Engineer: The starting design is an 81-residue minibinder against a bacterial isochorismatase family protein.

Target: MLPARPEPVSITRERTALVLVDMQNAFASKGGMLDLAGIDISQAGTAVANAKVVADAAREAGIPIIYLVIGYPPDQSTAGGDDSPNPRKELALCLMRERPELKGTLLTYGTWDFQIVGALAPMDGDLVITKARYSGFAGTPLDAVLRSRGIRYLLMAGIASNVCVESTLRDAYFHEYWPIMIEDATMPAGPPEIQRATVYNVTTFFGWVSSAKEVAGALEDARRGTASPGSVPSPSASR

Starting binder: MTDDEFNDKLADLLKKIEKKEGKKKVWRYASLFTFKEDDKGKYIIYFQPPQNEEQKKDQEEFIKYLKKEFGDDIEIVILKN

This is the structural model for those sequences.
Amino acid sequence: MLPARPEPVSITRERTALVLVDMQNAFASKGGMLDLAGIDISQAGTAVANAKVVADAAREAGIPIIYLVIGYPPDQSTAGGDDSPNPRKELALCLMRERPELKGTLLTYGTWDFQIVGALAPMDGDLVITKARYSGFAGTPLDAVLRSRGIRYLLMAGIASNVCVESTLRDAYFHEYWPIMIEDATMPAGPPEIQRATVYNVTTFFGWVSSAKEVAGALEDARRGTASPGSVPSPSASR
Amino acid sequence: MTDDEFNDKLADLLKKIEKKEGKKKVWRYASLFTFKEDDKGKYIIYFQPPQNEEQKKDQEEFIKYLKKEFGDDIEIVILKN
Repeated sequence: MLPARPEPVSITRERTALVLVDMQNAFASKGGMLDLAGIDISQAGTAVANAKVVADAAREAGIPIIYLVIGYPPDQSTAGGDDSPNPRKELALCLMRERPELKGTLLTYGTWDFQIVGALAPMDGDLVITKARYSGFAGTPLDAVLRSRGIRYLLMAGIASNVCVESTLRDAYFHEYWPIMIEDATMPAGPPEIQRATVYNVTTFFGWVSSAKEVAGALEDARRGTASPGSVPSPSASR
Repeated sequence: MTDDEFNDKLADLLKKIEKKEGKKKVWRYASLFTFKEDDKGKYIIYFQPPQNEEQKKDQEEFIKYLKKEFGDDIEIVILKN
């Protein structure tokens, strides 16, 4: 049983994945795309540290970890053409168009900006899915992978809370998953009020909200529960 | 083909591959591509440029699976650079 708002969620290791959304230098590091755009990234270190706590617990519990990363090839062939709104809205594409000296450096395959931050480096056995849009479900094999493994519960951390995290979380809800936002392992792109709005939307309509400490504790409990010979405590007796 | 039909077939394919070749192979294949539907319902599958010989081999193997499963419903594009 995972403590959460608006209510606890019963999760099992076999049906749960950790999704780390866009934990890339572009969003989390000084000199990355968000920083260059003048967006406050001062909380990125805390979000990354809390995501690492959960990722470590997930690996110990045998929970699969899925990284989502947003980016484009150097020729931008996946970014969208004249009929796509993406070139007009995605901030790295806008910034490189406005500042030609940045061309080819932001959210582009092979660049530092595109790389996952060192503190969260993927390990053998982790899955990394590249996407070309904000939602992790848009044009990716995420849904197919989750369905093929019988995953129903998505523990979610990442950047930005109100953009890639929220859009992925809301799509997960529409695909009949149980998305669980790890509030303190996320950071908004925008003022602090935007974080509160995303948390409200998730709590009230699209999913559940927990913390890194609560998630790590629940994963540890799940790990120990299956170590008992041939028994799983009843829901009323085990918590 | 609808998005639900495409994702169902893709999920079924990944299950078959997991049974035959194991979980690690499925995850390596899933890391290689994105896709979009065109305005005629055909799916365009974009493969990232392979970073090494292992990825190149994985890409070639998975393309064979995709062509067998989806036939003319897909178009394969290998991204450059």

How does it sit?

Analyst: All structures and binding outcomes here are computed predictions, not measurements. The binder's first helix lays L10, A11, L14 and K15 along the target helix bearing P141, A144, V145 and S148. Binder D8 and K24 form salt bridges with target R147 and D124, respectively. The second helix rests W27 near target L127, while binder F35 makes a backbone hydrogen bond with target G139.

Engineer: Binder N7, in the first helix, only grazes target D143, A144 and R147. Is N7V worth synthesizing for tighter binding?

Analyst: Probably not; predicted binding looks unchanged. Valine sits more snugly against those residues, but a nonpolar group may gain little between charged side chains. The starting design remains the incumbent, our best so far.

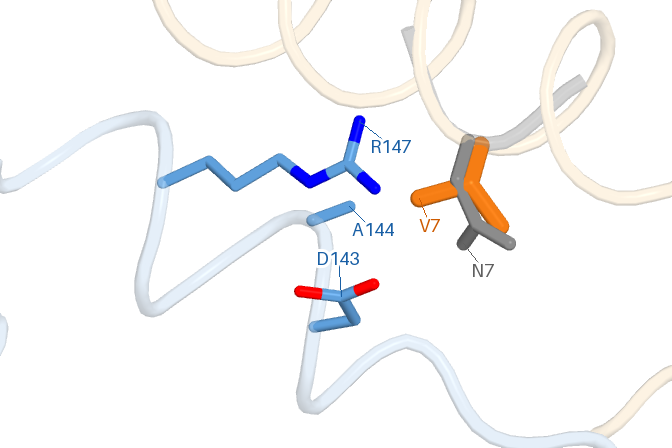
Binder edit N7V, with the old side chain gray, the new one orange and target D143, A144 and R147 blue. The close-ups each come from a single predicted structure, whose polar contacts are dashed; some don't hold up in repeat predictions, and the text doesn't count them.

Engineer: Besides its backbone bond, binder F35 in the first strand leans on target G139 and T140. Would F35H bind any differently?

Analyst: Yes, more weakly in the prediction. Histidine keeps the backbone bond but loses the packing, suggesting that its smaller, more polar ring covers this loop poorly in this pose.

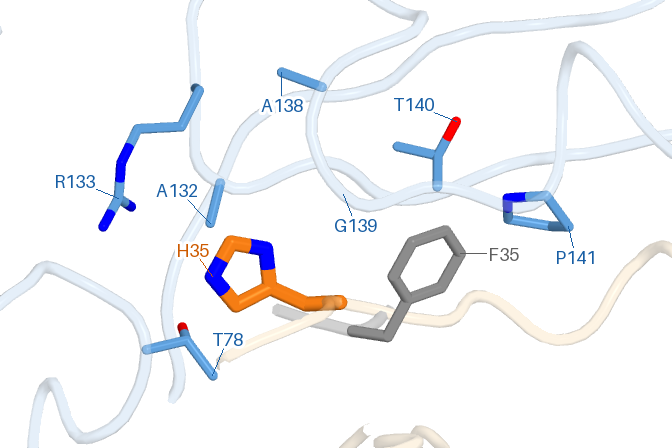
Binder edit F35H near target G139, T140 and P141.

Engineer: Is F35N, replacing that same ring, predicted to be the better binder?

Analyst: No, predicted comparable. Asparagine has no lasting target contact, but the pose shifts: binder F33 takes over the backbone bond to target G139, and binder L32 meets target T78. Binder K23 also leaves the like-charged target R149, while binder W27 loses target P64. The rearrangement may compensate for the missing ring.

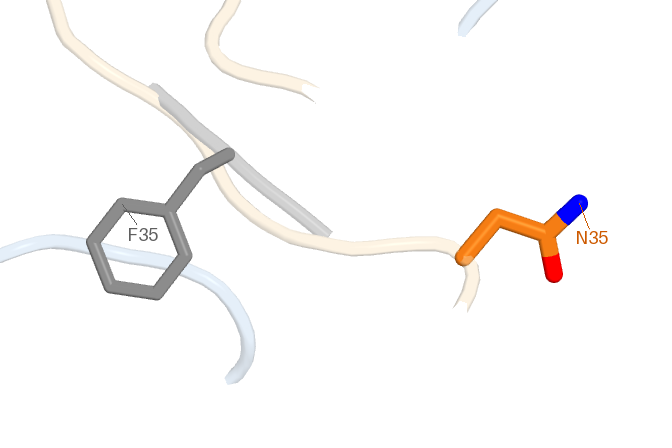
Binder edit F35N, with the old binder laid onto the new pose.

Engineer: Binder K24, in the second helix, pairs with target D124. What does K24T do to affinity?

Analyst: It reduces predicted affinity. Threonine, short and uncharged, makes no stable target contact, so the lost salt bridge is the likely cost.

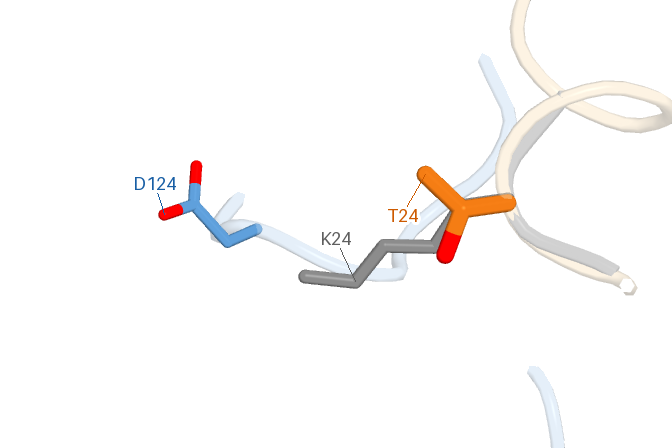
Binder edit K24T beside target D124.

Engineer: Binder K15, in the first helix, rests against target S148. How does K15E fare against the incumbent?

Analyst: About equally, as modelled. Glutamate only brushes that serine, and binder Q48 switches its hydrogen bond from target T130 to Y109. The charge at position 15 seems to matter little.

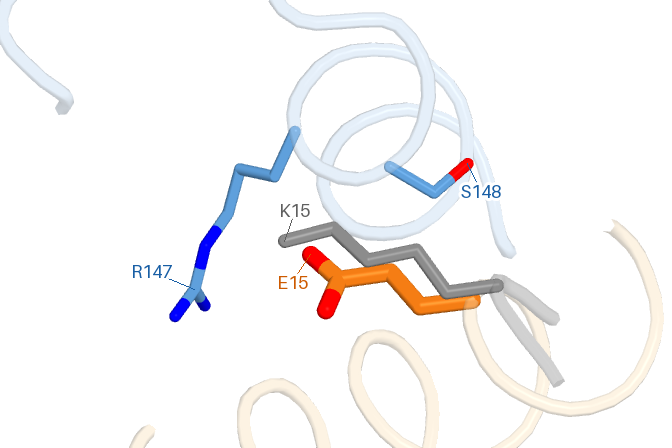
Binder edit K15E with target R147 and S148.

Engineer: Binder D4, early in the first helix, scarcely reaches target R147. Is D4N deleterious?

Analyst: No, it is predicted neutral. Asparagine keeps no regular contact, but there is apparently little to lose in this design.

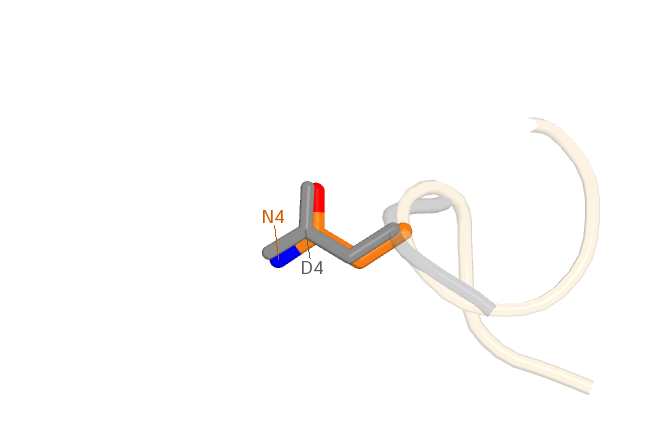
A close view of binder edit D4N.

Engineer: Back to binder N7 and its faint contact with target D143, A144 and R147. Is the N7Q mutant worth making?

Analyst: Yes, likely worth it: predicted binding improves, and it becomes the incumbent. Glutamine hydrogen-bonds to the backbone of target T140 and A144 and lies against D143. It probably supplies reach that asparagine lacks and a polar tip that valine lacks. Binder D4 also gains a salt bridge with target R147, and binder W27 meets target V145, though binder Q48 loses its packing against target T130.

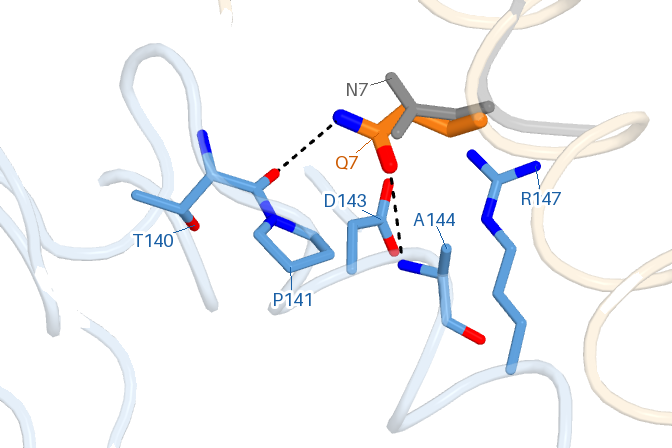
Binder edit N7Q among target T140, D143, A144 and R147.

Engineer: Binder D3, in the first helix, skims target H175. Would D3E change binding?

Analyst: No, essentially no difference is predicted. The longer acid skims target F137 and G139 instead, apparently trading one marginal contact for another. Binder Q48 settles back against target T130.

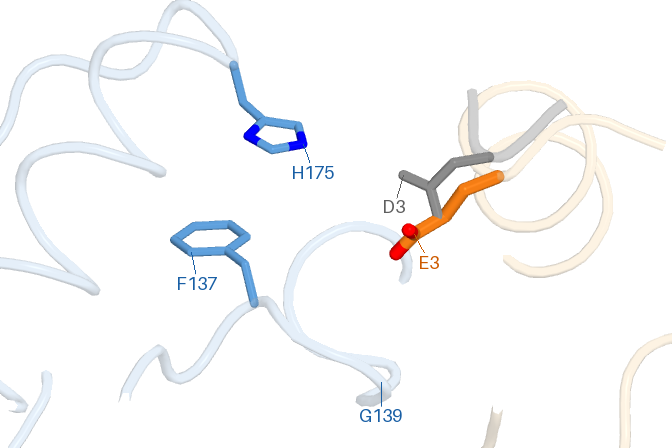
Binder edit D3E with target F137, G139 and H175.

Engineer: Binder D4 now pairs with target R147. Is D4Q predicted to be better?

Analyst: No, predicted worse. Glutamine hardly meets the arginine. Removing the charge is harmless in D4N, before the salt bridge exists, so the acid probably matters once Q7 is present and that bridge forms.

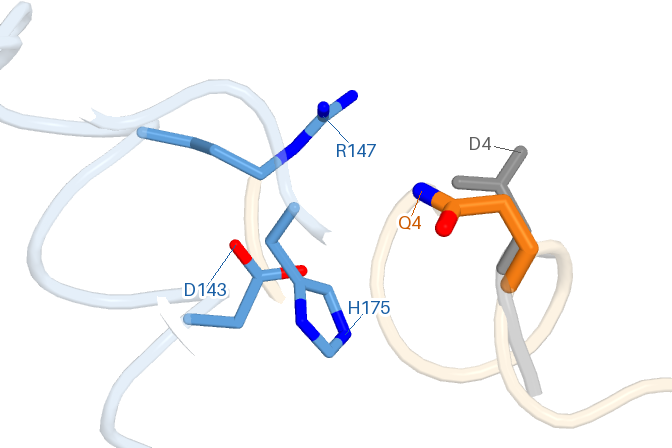
Binder edit D4Q near target D143, R147 and H175.

Engineer: Binder L10, in the first helix, lies against target P141 and A144. What does L10E do to affinity?

Analyst: It sharply reduces predicted affinity. Glutamate touches the same residues, likely burying a charge against a nonpolar surface. Binder D4 loses its salt bridge, and binder Q7 loses its bond to target T140 and its contact with D143. Added contacts from binder Q48 do not make up for it.

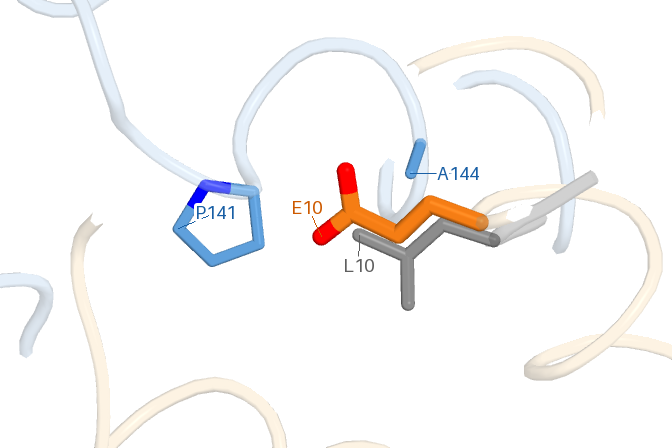
Binder edit L10E against target P141 and A144.

Engineer: Next door, binder A11 nestles against target A144 and R147. How does A11Q fare?

Analyst: Far worse, as computed. Glutamine keeps target R147 but loses A144, and the same binder D4 and Q7 contacts disappear. A larger side chain probably stops the helices from seating closely.

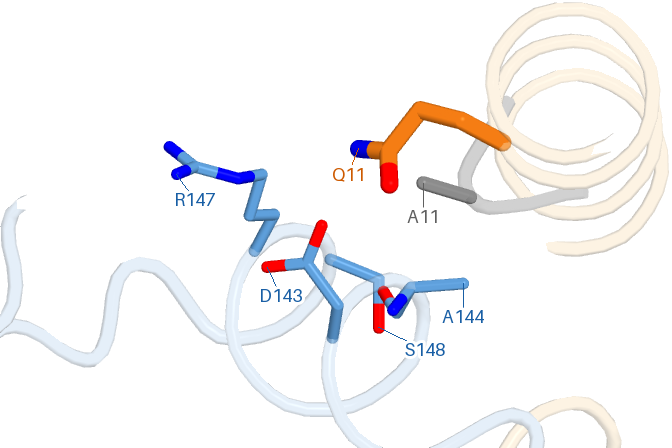
Binder edit A11Q with target D143, A144, R147 and S148.

Engineer: Binder Y46, in the second strand, presses on target T78. Is Y46E deleterious?

Analyst: No, it is predicted advantageous, and joins N7Q in the incumbent. Glutamate only grazes target T78, and binder L79 loses target P73. These contacts do not explain the gain.

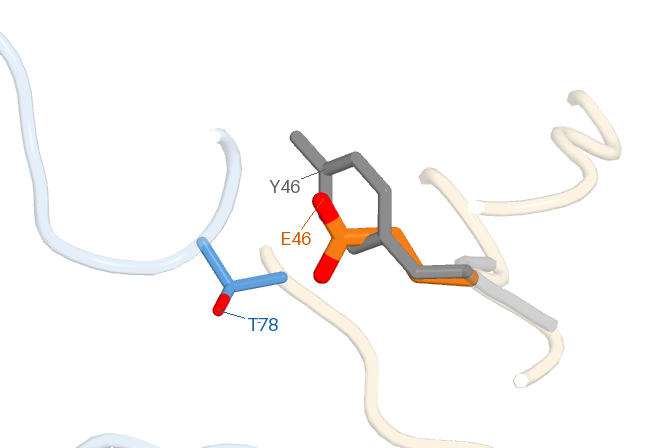
Binder edit Y46E beside target T78.

Engineer: Binder D3 now sits near the like-charged target D143. Binder W27, in the second helix, hydrogen-bonds to the backbone of target G125 and touches L127, V145 and R149. Is D3E with W27F worth synthesizing?

Analyst: Yes, it is expected to bind better, and both edits carry forward. Binder E3 leaves target D143 and brushes F137, while binder F27 retains target L127 and R149. Less repulsion or a better-fitting ring could contribute. D3E alone is neutral on an earlier design, but neither edit is isolated on this one.

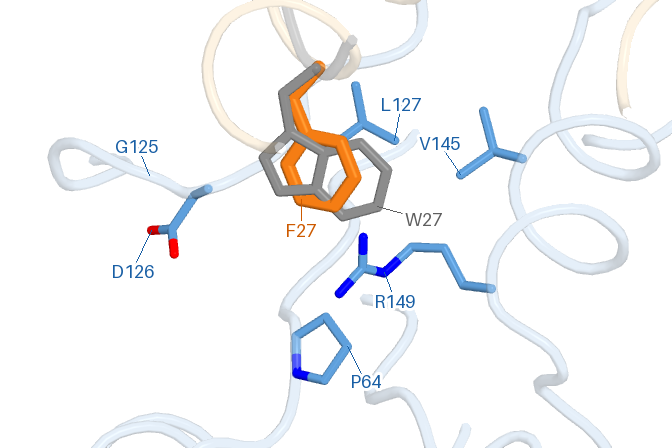
Binder edit W27F with target G125, L127, V145 and R149.

Engineer: Binder E3 brushes target F137, and binder A11 fits against target A144, R147 and S148. Would E3Y with A11L bind differently?

Analyst: Yes, more weakly by prediction. Tyrosine hydrogen-bonds to the backbone of target F137, and binder F27 and Q48 gain packing. However, leucine loses target A144, binder D4 loses its bonds to target R147, and binder Q7 leaves target D143. The resemblance to A11Q suggests crowding at position 11, though either edit could contribute.

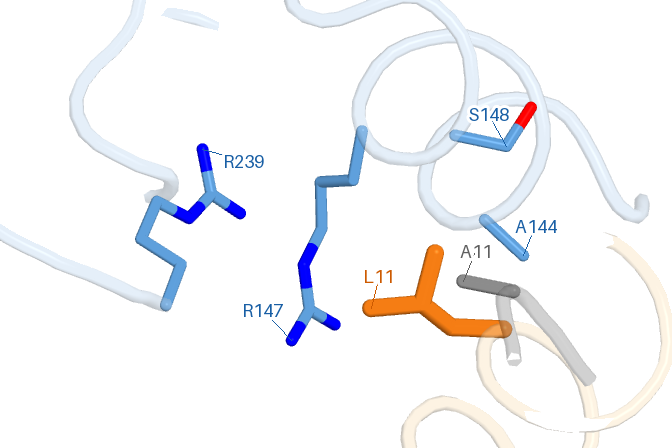
Binder edit A11L near target A144, R147 and S148.

Engineer: Binder K23, in the second helix, lies against the similarly positive target R149. Binder F33, in the first strand, covers target P141. Is K23V with F33W the better binder?

Analyst: Yes, predicted better, and both edits enter the incumbent. Valine scarcely touches target R149, tryptophan still covers target P141, and binder T34 gains target K131, although a backbone hydrogen bond between binder D4 and target R147 goes. Relieved repulsion and a broader ring over proline are both plausible causes, and this mutant cannot separate them.

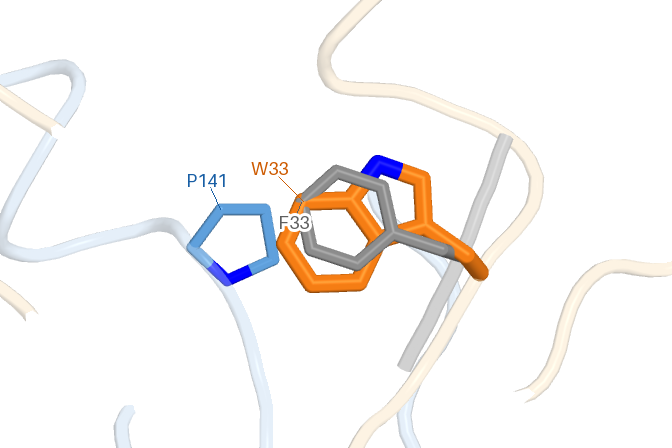
Binder edit F33W against target P141.

Engineer: In the first helix, binder K9 has no consistent target contact, while binder E18 forms a salt bridge with target R149. What does K9R with E18D do to affinity?

Analyst: It leaves predicted affinity alone. Arginine finds no partner either, and aspartate keeps the bridge. Binder L79 regains target P73 as binder A11 loses target S148. Conserving both charges probably keeps the effect small.

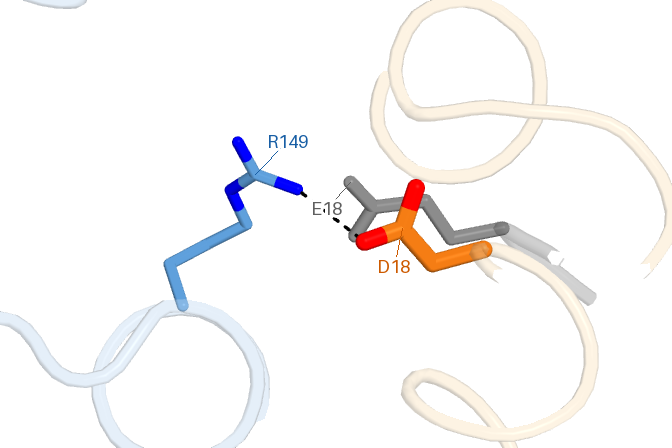
Binder edit E18D, from the paired mutant, with target R149.

Engineer: How does E18D alone, at that same bridge, fare against the incumbent?

Analyst: About equally in the prediction. The shorter acid still reaches target R149, so either length seems to serve. The incumbent keeps E18.

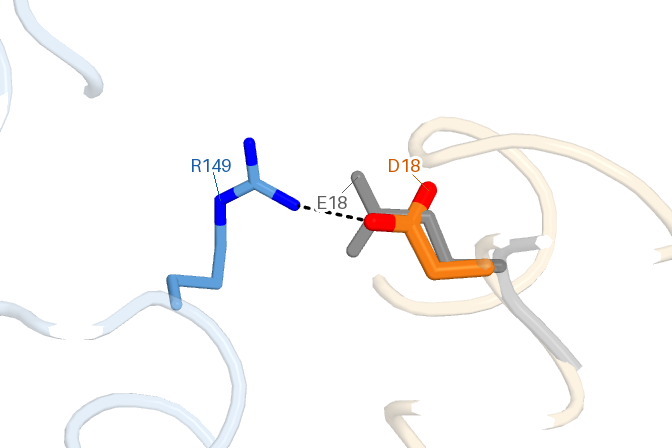
Binder edit E18D alone, beside target R149.

Engineer: Binder A30, in the second helix, lightly touches target L127, I129, P141 and V145. Binder E46 skims target S77 and T78. Is A30L with E46L deleterious?

Analyst: Yes, it is predicted to be strongly deleterious. Binder L30 packs against target L127, P141 and V145, binder L46 grazes target T78, and binder D4 and F27 gain contacts. None of that explains the drop. Leucine may overfill position 30, or losing the acid at 46 may hurt.

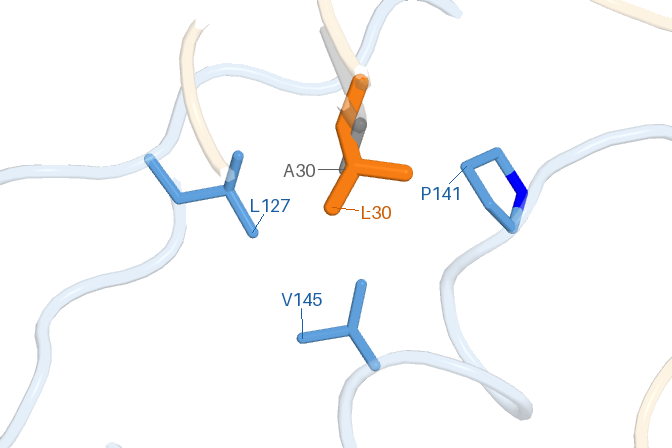
Binder edit A30L among target L127, P141 and V145.

Engineer: Which design comes out best overall?

Analyst: The one carrying D3E, N7Q, K23V, W27F, F33W and Y46E. It is predicted to bind far better than the start, with a confidently modelled interface.

Final binder: MTEDEFQDKLADLLKKIEKKEGVKKVFRYASLWTFKEDDKGKYIIEFQPPQNEEQKKDQEEFIKYLKKEFGDDIEIVILKN

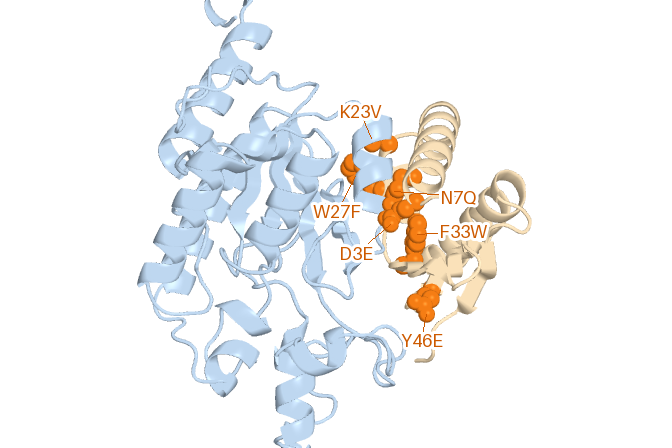
The final complex, with the target pale blue, the binder pale orange and side chains that differ from the start as orange spheres.

Engineer: What does this target want from a binder?

Analyst: The predictions favor a close nonpolar fit over target P141, A144 and V145, supplied by binder L10, L14, a small A11 and an aromatic at 33. Binder Q7 adds hydrogen bonds to the target backbone, binder F35 holds target G139 and T140, and binder Q48 meets target Y109 and T130.

Around that core, they favor complementary charges: binder acids at 4 and 8 for target R147, an acid at 18 for target R149, and lysine at 24 for target D124. Binder E46 is preferred to tyrosine for unclear reasons, while E3 with F27, and V23 with W33, are supported as pairs.

They argue against an acid at binder position 10, bulk at 11, histidine at 35, leucines at 30 and 46 together, and breaking the established salt bridges at 4 and 24.